Antibody variants against a Toprim domain-containing protein

Target, a Toprim domain-containing protein from Bacillales: MEFRRVLIVEGASDRQRLQKVLAEQVEIICTNGTVSPYRIEEMLMPYEDCELFVFFDADESGEKIRTLFKRAYPEAIHLYTERVYKQVETTPYRVLASILLAENFEIHPEFLL

Starting antibody Fv, numbered sequentially along each chain: VH: QVQLQESGPGLVKPSETLSLTCTVSGFTVGRSRLHWVRQAPGKGLEWLGVIGPRGRTNYNTPFTSRLTISVDTSKNQFSLKLSSVTAADTAVYYCARRRLTYIYHWGQGTLVTVSS VL: EIVLTQSPDFQSVTPKEKVTITCRASQSVWFLLHWYQQKPDQSPKLLIKHIKTLESGIPSRFSGSGSGTDFTLTINSLEAEDAATYYCQQSVGGTWTFGQGTKLEIK

Predicted structure:
């Protein structure tokens, strides 16, 4: 009876980086820069009964997409990288692991040190 | 196919608790975002609240002190309890399932009358 | 609370006429405005989602338009089966509201 969880990121490089840290199979979908509500709805339809986690870059582009989720999908959980790292794909693995662990994602042990 | 069906007493006395159950099929209550909406006779639709994953609820402001929405994952049901009812709570009550940001699946509705 | 006010409350209409129903929000609801149709003694049915997108199976005589706070449902050539009550609904944030409804009857 576990809830299915979906991570939403900006691009494939972000997904690939998160996949290296995660010790479980998690659906990770990419917006690929779109802020179109219709495109977002199409992307989310297969996951309508999932718990939503959004993990976007710490920049203006990321904040625009977060605004869409905050208004349309207010139950979505927002994950943030620090401004010094700027992007998910450039965030150190140990930092990504810490962020994901706080939300009880399973993490490969080598990233928990 | 997705189906929702309301059940419960059709008559409730003032000051008592209105209690309804929605039995569902075609989906799992523990994952879905599930709503109650009511409609007083001859009146419009009134959103009561929602329960989502992990039992998180959000209630319409006038009902926050009287309304409880809960799920029973073992029976694939969810329920509504509205305490301290008055004649103003007489309505058809609908259970419904959210599709993203709107409601697509509605139950048939059940009339509950609050009367002495 | 976001209040949705529909106009008119009631309209007696002739088949083949163009019918326009308005919905005004007390504050911006962005694109999160939907329309439902409710025929007598039936549950509501989703008609239009996100202002203008017709749900599957809805006739093309129905259309939606608007933005921000002012929205319109249009029936371009009314048919007898369109006699129903129409509701707008907003889904901004965690608390949803419906308009008070617009009842259409055939003359």
């Amino acid at each position: 009876m576990e809830f299915r969880r979906v991570l939403i990121v900006e691009g494939a490089s972000d997904r690939q980086r998160l996949q290296k840290v995660l010790a479980e199979q998690v659906e990770i979908i990419c917006t690929n820069g779109t802020v179109s509500p219709y495109r977002i709805e199409e992307m989310l339809m297969p996951y309508e009964d999932c718990e939503l986690f959004v993990f976007f870059d710490a920049d203006e582009s990321g904040e625009k997409i977060r605004t869409l989720f905050k208004r349309a999908y207010p139950e979505a959980i927002h994950l943030y990288t620090e401004r010094v790292y700027k992007q998910v794909e450039t965030t150190p693995y140990r930092v990504l692991a810490s962020i994901l662990l706080a939300e009880n994602f399973e993490i490969h042990p080598e990233f928990l040190l | 196919q997705v189906q929702l069906q309301e059940s419960g007493p059709g008559l409730v006395k003032p000051s008592e608790t209105l209690s309804l159950t929605c039995t569902v099929s075609g989906f799992t209550v523990g994952r879905s975002r599930l709503h109650w909406v009511r409609q007083a006779p001859g009146k419009g639709l009134e959103w009561l609240g929602v329960i989502g994953p992990r039992g998180r609820t959000n209630y319409n402001t006038p009902f926050t002190s009287r309304l409880t929405i809960s799920v029973d994952t073992s029976k694939n049901q969810f329920s509504l309890k509205l305490s301290s009812v008055t004649a103003a709570d007489t309505a058809v009550y609908y259970c419904a399932r959210r599709r993203l940001t709107y409601i697509y699946h509605w139950g048939q509705g059940t009339l509950v009358t609050v009367s002495s | 609370e976001i209040v949705l006010t529909q106009s008119p409350d009631f309209q007696s209409v002739t088949p083949k006429e163009k019918v326009t129903i308005t919905c005004r929000a007390s504050q911006s609801v962005w694109f999160l405005l939907h329309w439902y149709q409710q025929k007598p003694d039936q549950s509501p049915k989703l008609l239009i989602k996100h202002i203008k997108t017709l749900e599957s199976g809805i006739p093309s005589r129905f259309s939606g338009s608007g933005s921000g706070t002012d929205f319109t449902l249009t029936i371009n050539s009314l048919e007898a089966e369109d006699a129903a009550t129409y509701y707008c609904q907003q889904s901004v944030g965690g608390t949803w509201t419906f308009g008070q409804g617009t009842k259409l009857e055939i003359k």

All structures and binding outcomes here are predictions, and none has been tested by experiment.

The first step was VH Arg54Phe + VH Leu100Tyr + VL Trp30Met. The arginine had paired with target Glu51, the leucine had nestled among target Glu41, Leu44, Met45, Glu48 and Tyr73, and the tryptophan had lain against target Leu68 and Arg71. The combination was predicted to be strongly affinity-reducing. No reliable binding geometry emerged to explain why, and the starting design remained the incumbent.

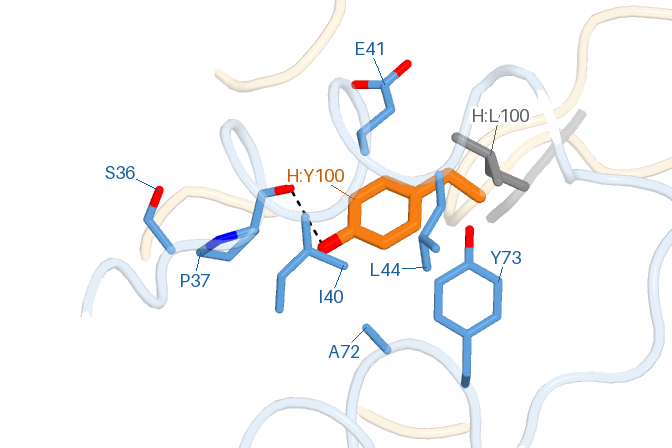
VH Leu100Tyr near target Glu41, Leu44 and Tyr73, with the old side chain gray, the new one orange and target residues blue. In every panel, a dashed line is a polar contact in that particular model; the description keeps to bonds found in a majority of the models.

Next came VH Arg97Gly + VL Ser28Asn + VL Val92Ile. The arginine had formed salt bridges with target Glu48 and Asp49, while both VL residues had grazed target Arg71. The model indicated a weaker interface. The isoleucine packed against target Arg71, but glycine offered the two carboxylates nothing, probably the main cost.

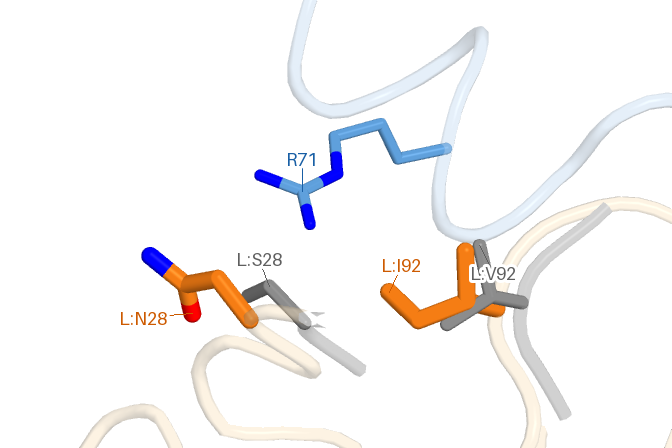
VL Val92Ile and VL Ser28Asn beside target Arg71.

In VH Ser32His + VH Arg33Asn + VL His50Met, the outgoing serine had hydrogen-bonded to target Asp49, the arginine had engaged target Glu75 and nearby backbone, and the histidine had bonded to target Tyr38 and Glu41. No appreciable effect on affinity was expected, and the incumbent stayed. The new histidine and methionine packed against their predecessors' partners, perhaps offsetting the lost polar bonds, while asparagine only brushed target Glu75.

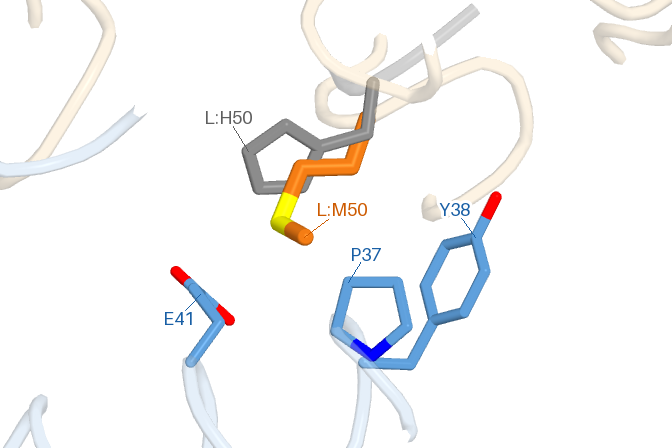
VL His50Met with target Pro37, Tyr38 and Glu41.

VH Ser32Ala + VL Phe31Tyr + VL Glu55Leu replaced the same serine, a phenylalanine resting on target Pro37, and a glutamate without lasting target contact. The model suggested higher affinity, and this variant became the incumbent. Tyrosine kept the proline contact, alanine gave up the hydrogen bond, and VH Arg33 lost hold of target Glu75, so the contacts did not explain the gain.

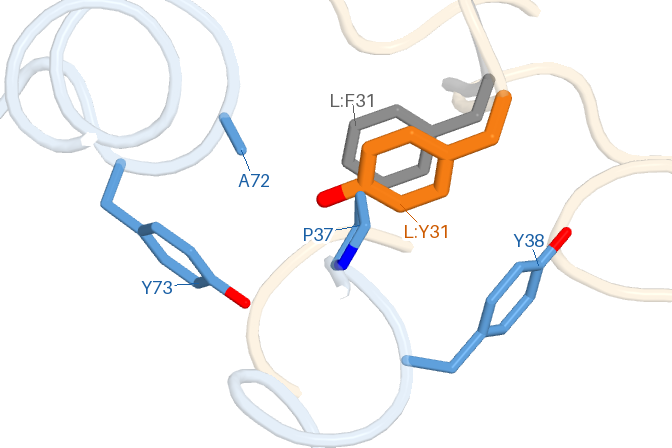
VL Phe31Tyr near target Pro37 and Tyr38.

VH Pro53Trp + VL Trp30Tyr altered a proline touching target Phe3 and Glu51 and a tryptophan touching target Thr67, Leu68 and Arg71. Predicted binding improved, and both changes were carried forward. VH Trp53 spread across target Cys50, Glu51, Leu52 and Glu75 and hydrogen-bonded to the cysteine's backbone, while VL Tyr30 bonded to target Arg71. Both aromatics combined packing with a polar bond, and either could have supplied the gain.

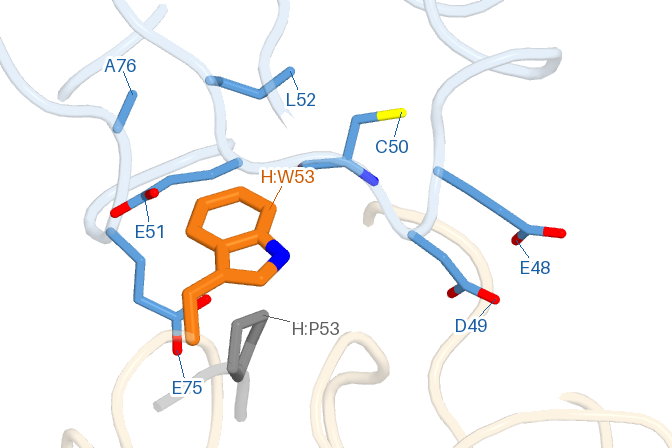
VH Pro53Trp with target Cys50, Glu51, Leu52 and Glu75.

VH Trp53Tyr + VH Arg99Tyr + VL Gly93Gln exchanged that new tryptophan, an arginine paired with target Glu48, and a glycine bonded backbone to backbone with target Arg71. In the model, the variant underperformed the incumbent. VH Tyr53 covered much the same patch and the backbone bond survived, but VH Tyr99 merely packed against the glutamate. Lost charge pairing was a plausible cause, since VH Arg97 also released target Asp49.

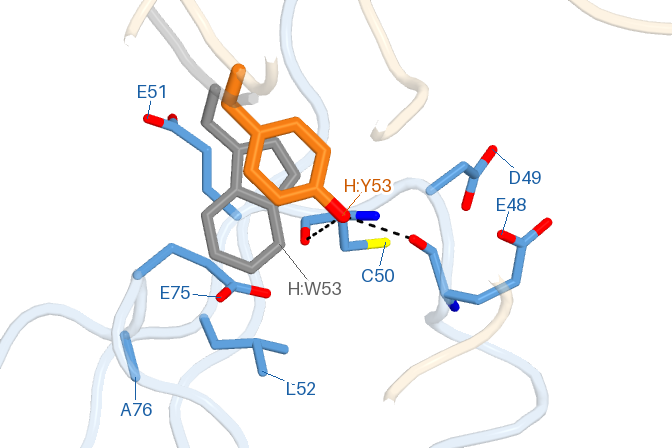
VH Trp53Tyr near target Asp49, Cys50, Glu51 and Glu75.

VH Arg33Tyr + VH Arg54Asn + VL Val92Asn removed arginines paired with target Glu75 and Glu51, respectively, and the valine grazing target Arg71. The step was computed to be roughly affinity-neutral and was not kept. Tyrosine leaned on target Glu75, and both asparagines made only glancing contact. A new salt bridge from VH Arg31 to target Asp49 may have compensated in part.

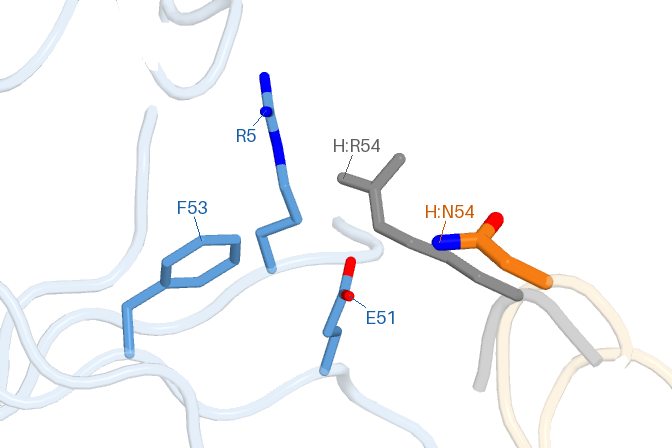
VH Arg54Asn with target Arg5, Glu51 and Phe53.

VH Arg33Ser + VH Arg54Phe + VL Val92Ser revisited the same residues and partners. According to the model, it greatly weakened the interface. VH Ser33 hydrogen-bonded to target Glu75, VL Ser92 hardly engaged, and phenylalanine lay against target Glu51. A nonpolar ring may have shielded that carboxylate from water at a cost asparagine avoided, though the contacts did not explain so large a drop.

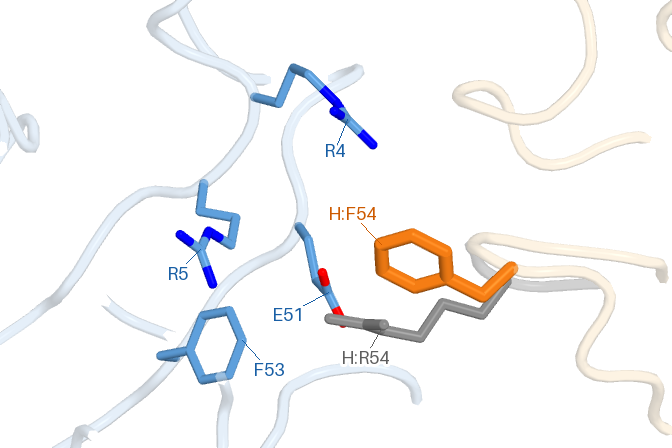
VH Arg54Phe with target Arg4, Arg5, Glu51 and Phe53.

VH Arg31Ser + VH Leu100Tyr + VH Tyr102Phe replaced an arginine paired with target Glu2, the nestled leucine, and a tyrosine skimming target Glu41 and Met45. The expected effect on affinity was severely detrimental. Serine lost the salt bridge, VH Tyr100 lacked the leucine's contacts with target Leu44 and Tyr73, and the bond from VH Thr101 to target Glu41 vanished. The tyrosine ring was probably too bulky for the leucine's niche.

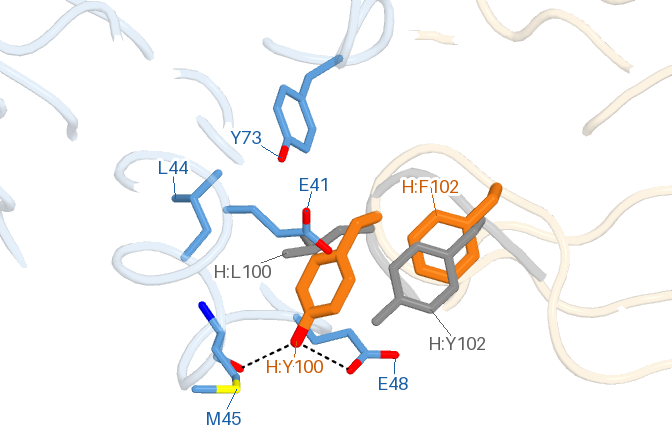
VH Leu100Tyr and VH Tyr102Phe near target Glu41, Leu44, Met45 and Tyr73.

VH Ala32Val + VH Val50Tyr + VH Leu100Asn changed that leucine along with residues at the fringes of target Asp49 and Glu75. The model put affinity lower than before. The new valine and tyrosine made little or no contact. Asparagine hydrogen-bonded to target Tyr73 but abandoned target Leu44, Met45 and Glu48, suggesting that a polar bond was poor payment for nonpolar packing.

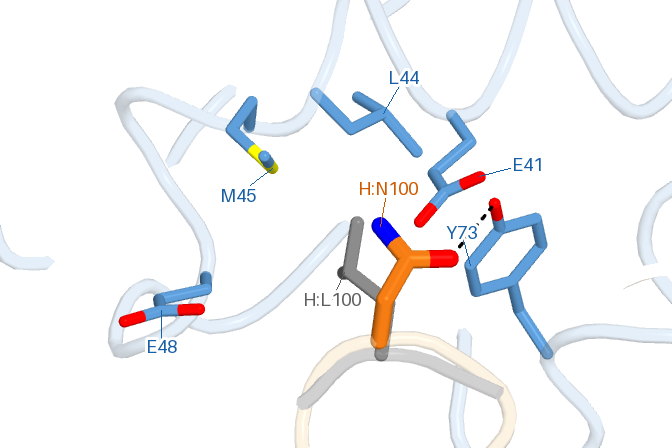
VH Leu100Asn among target Glu41, Leu44, Met45 and Tyr73.

VH Arg97His + VH Leu100Tyr + VL Tyr30Leu involved the arginine bridging target Glu48 and Asp49, the same leucine, and the tyrosine bonded to target Arg71. Predicted binding suffered badly. The complex could not be modelled with confidence, so blame could only tentatively fall on lost charge at VH 97 and extra bulk at VH 100.

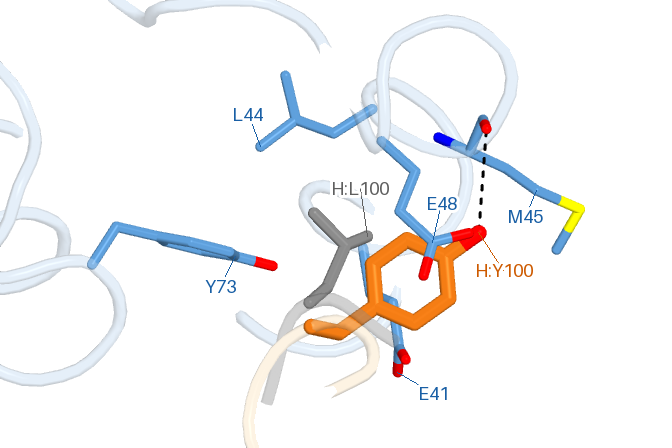
VH Leu100Tyr near target Leu44, Glu48 and Tyr73.

VH Arg33Thr + VH Leu100Val + VH Tyr102Phe replaced a salt-bridge partner of target Glu75, the leucine, and the tyrosine skimming target Glu41 and Met45. The variant was predicted to fall short of the incumbent. Phenylalanine reached target Ala72 and Tyr73, but threonine lost the salt bridge and valine missed target Glu41 and Met45. Reach, as well as hydrophobicity, seemed to matter at VH 100.

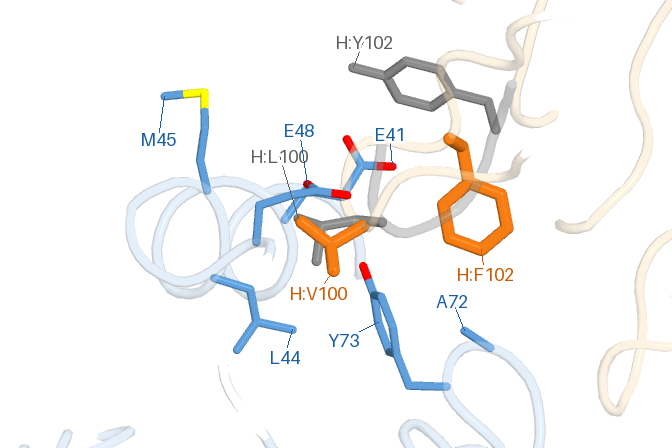
VH Leu100Val and VH Tyr102Phe with target Leu44, Glu48, Ala72 and Tyr73.

Before VH Arg56Met + VH Asn58Val + VL Val92Trp, the arginine had paired with target Glu51, the asparagine had lacked a stable target partner, and the valine had grazed target Arg71. The prediction was a sharp reduction in affinity. Tryptophan packed against target Leu68 and Arg71, but neither new VH residue engaged. The lost salt bridge, and the loss of VH Thr101's bond to target Glu41, may have outweighed the added packing.

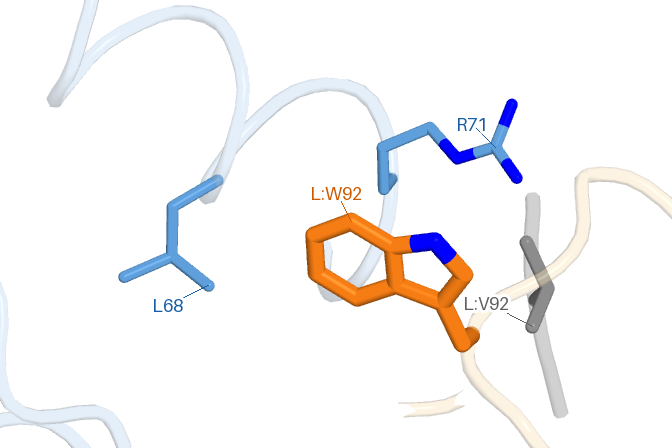
VL Val92Trp beside target Leu68 and Arg71.

VH Trp53Arg + VH Leu100Thr + VH Thr101Trp exchanged the tryptophan spanning target Cys50 to Leu52, the nestled leucine, and a threonine touching target Glu41, Ala72 and Tyr73. The model reported a far weaker interface. It gave no dependable arrangement of the complex, possibly because several closely fitted residues had changed together.

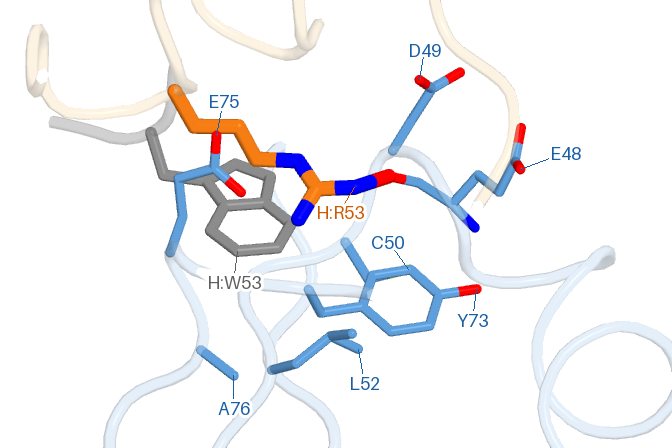
VH Trp53Arg near target Cys50, Leu52 and Glu75.

VH Phe27Ser + VH Arg97Gln removed a phenylalanine without persistent target contact and the arginine bridging target Glu48 and Asp49. The computed effect on affinity was detrimental. Neither replacement held on to the target. As with glycine earlier, the missing positive charge was the likely reason, although VH Phe27 might also have supported its own loop.

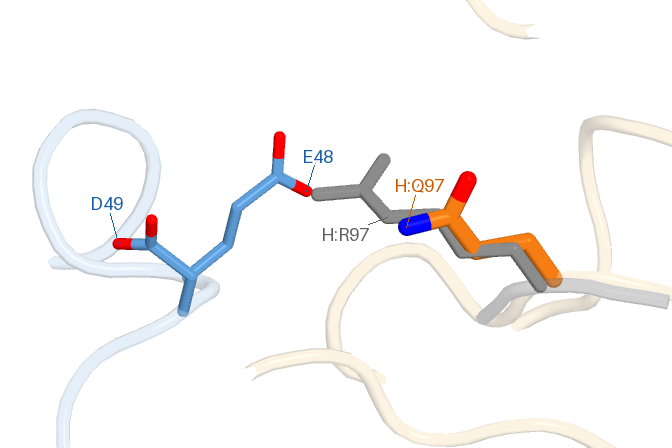
VH Arg97Gln with target Glu48 and Asp49.

VH Gly52Val + VH Arg97Lys + VL Tyr30Trp changed a glycine with no regular target partner, that same arginine, and the tyrosine bonded to target Arg71. The model suggested higher affinity, and all three changes were kept. Valine packed against target Glu75, lysine preserved both salt bridges, and the restored tryptophan covered target Pro37, Leu68 and Arg71. Added packing with charge conserved probably explained the gain, though no change was isolated.

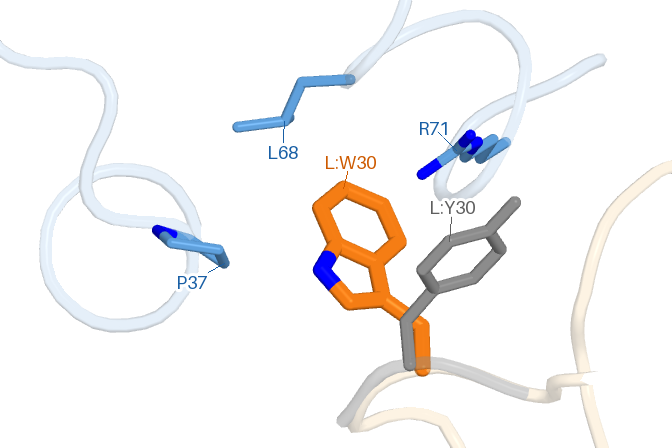
VL Tyr30Trp with target Pro37, Leu68 and Arg71.

This variant was the best overall, with a confidently modelled interface and far better predicted binding than the start. Its net changes were VH Ser32Ala + VH Gly52Val + VH Pro53Trp + VH Arg97Lys + VL Phe31Tyr + VL Glu55Leu.

Final design: VH: QVQLQESGPGLVKPSETLSLTCTVSGFTVGRARLHWVRQAPGKGLEWLGVIVWRGRTNYNTPFTSRLTISVDTSKNQFSLKLSSVTAADTAVYYCAKRRLTYIYHWGQGTLVTVSS VL: EIVLTQSPDFQSVTPKEKVTITCRASQSVWYLLHWYQQKPDQSPKLLIKHIKTLLSGIPSRFSGSGSGTDFTLTINSLEAEDAATYYCQQSVGGTWTFGQGTKLEIK

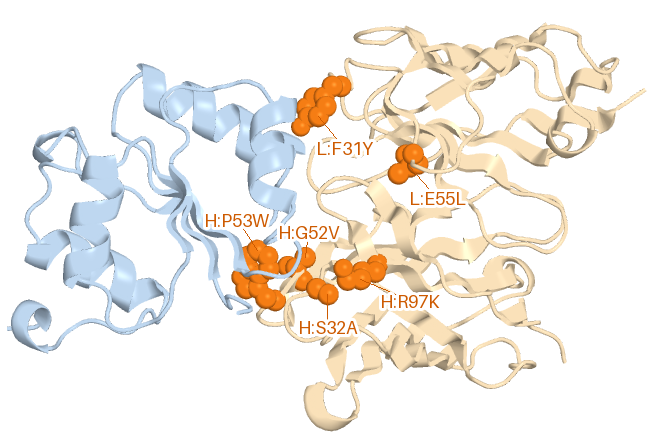
The whole final complex, with the target pale blue, the binder pale orange and side chains that differ from the start as orange spheres.

The predictions favored positive side chains facing the target's acidic patch: lysine or arginine at VH 97 for target Glu48 and Asp49, accompanied by VH Arg99 for Glu48 and VH Arg98 for Glu75. They favored leucine at VH 100 against target Leu44, Met45 and Tyr73, with VH Thr101 bonding to target Glu41. Around this core, the preferred design placed valine and tryptophan at VH 52 and 53 over target Glu75, and aromatic rings at VL 30 and 31 against the target's helices.

Because changes always came in groups, the cautions remained inferences. Variants fared worse whenever they neutralized VH 56, 97 or 99, put phenylalanine at VH 54, or made VH 100 larger, shorter or polar. The arginines at VH 33 and 54 appeared more negotiable, since some combinations replaced them with little predicted cost.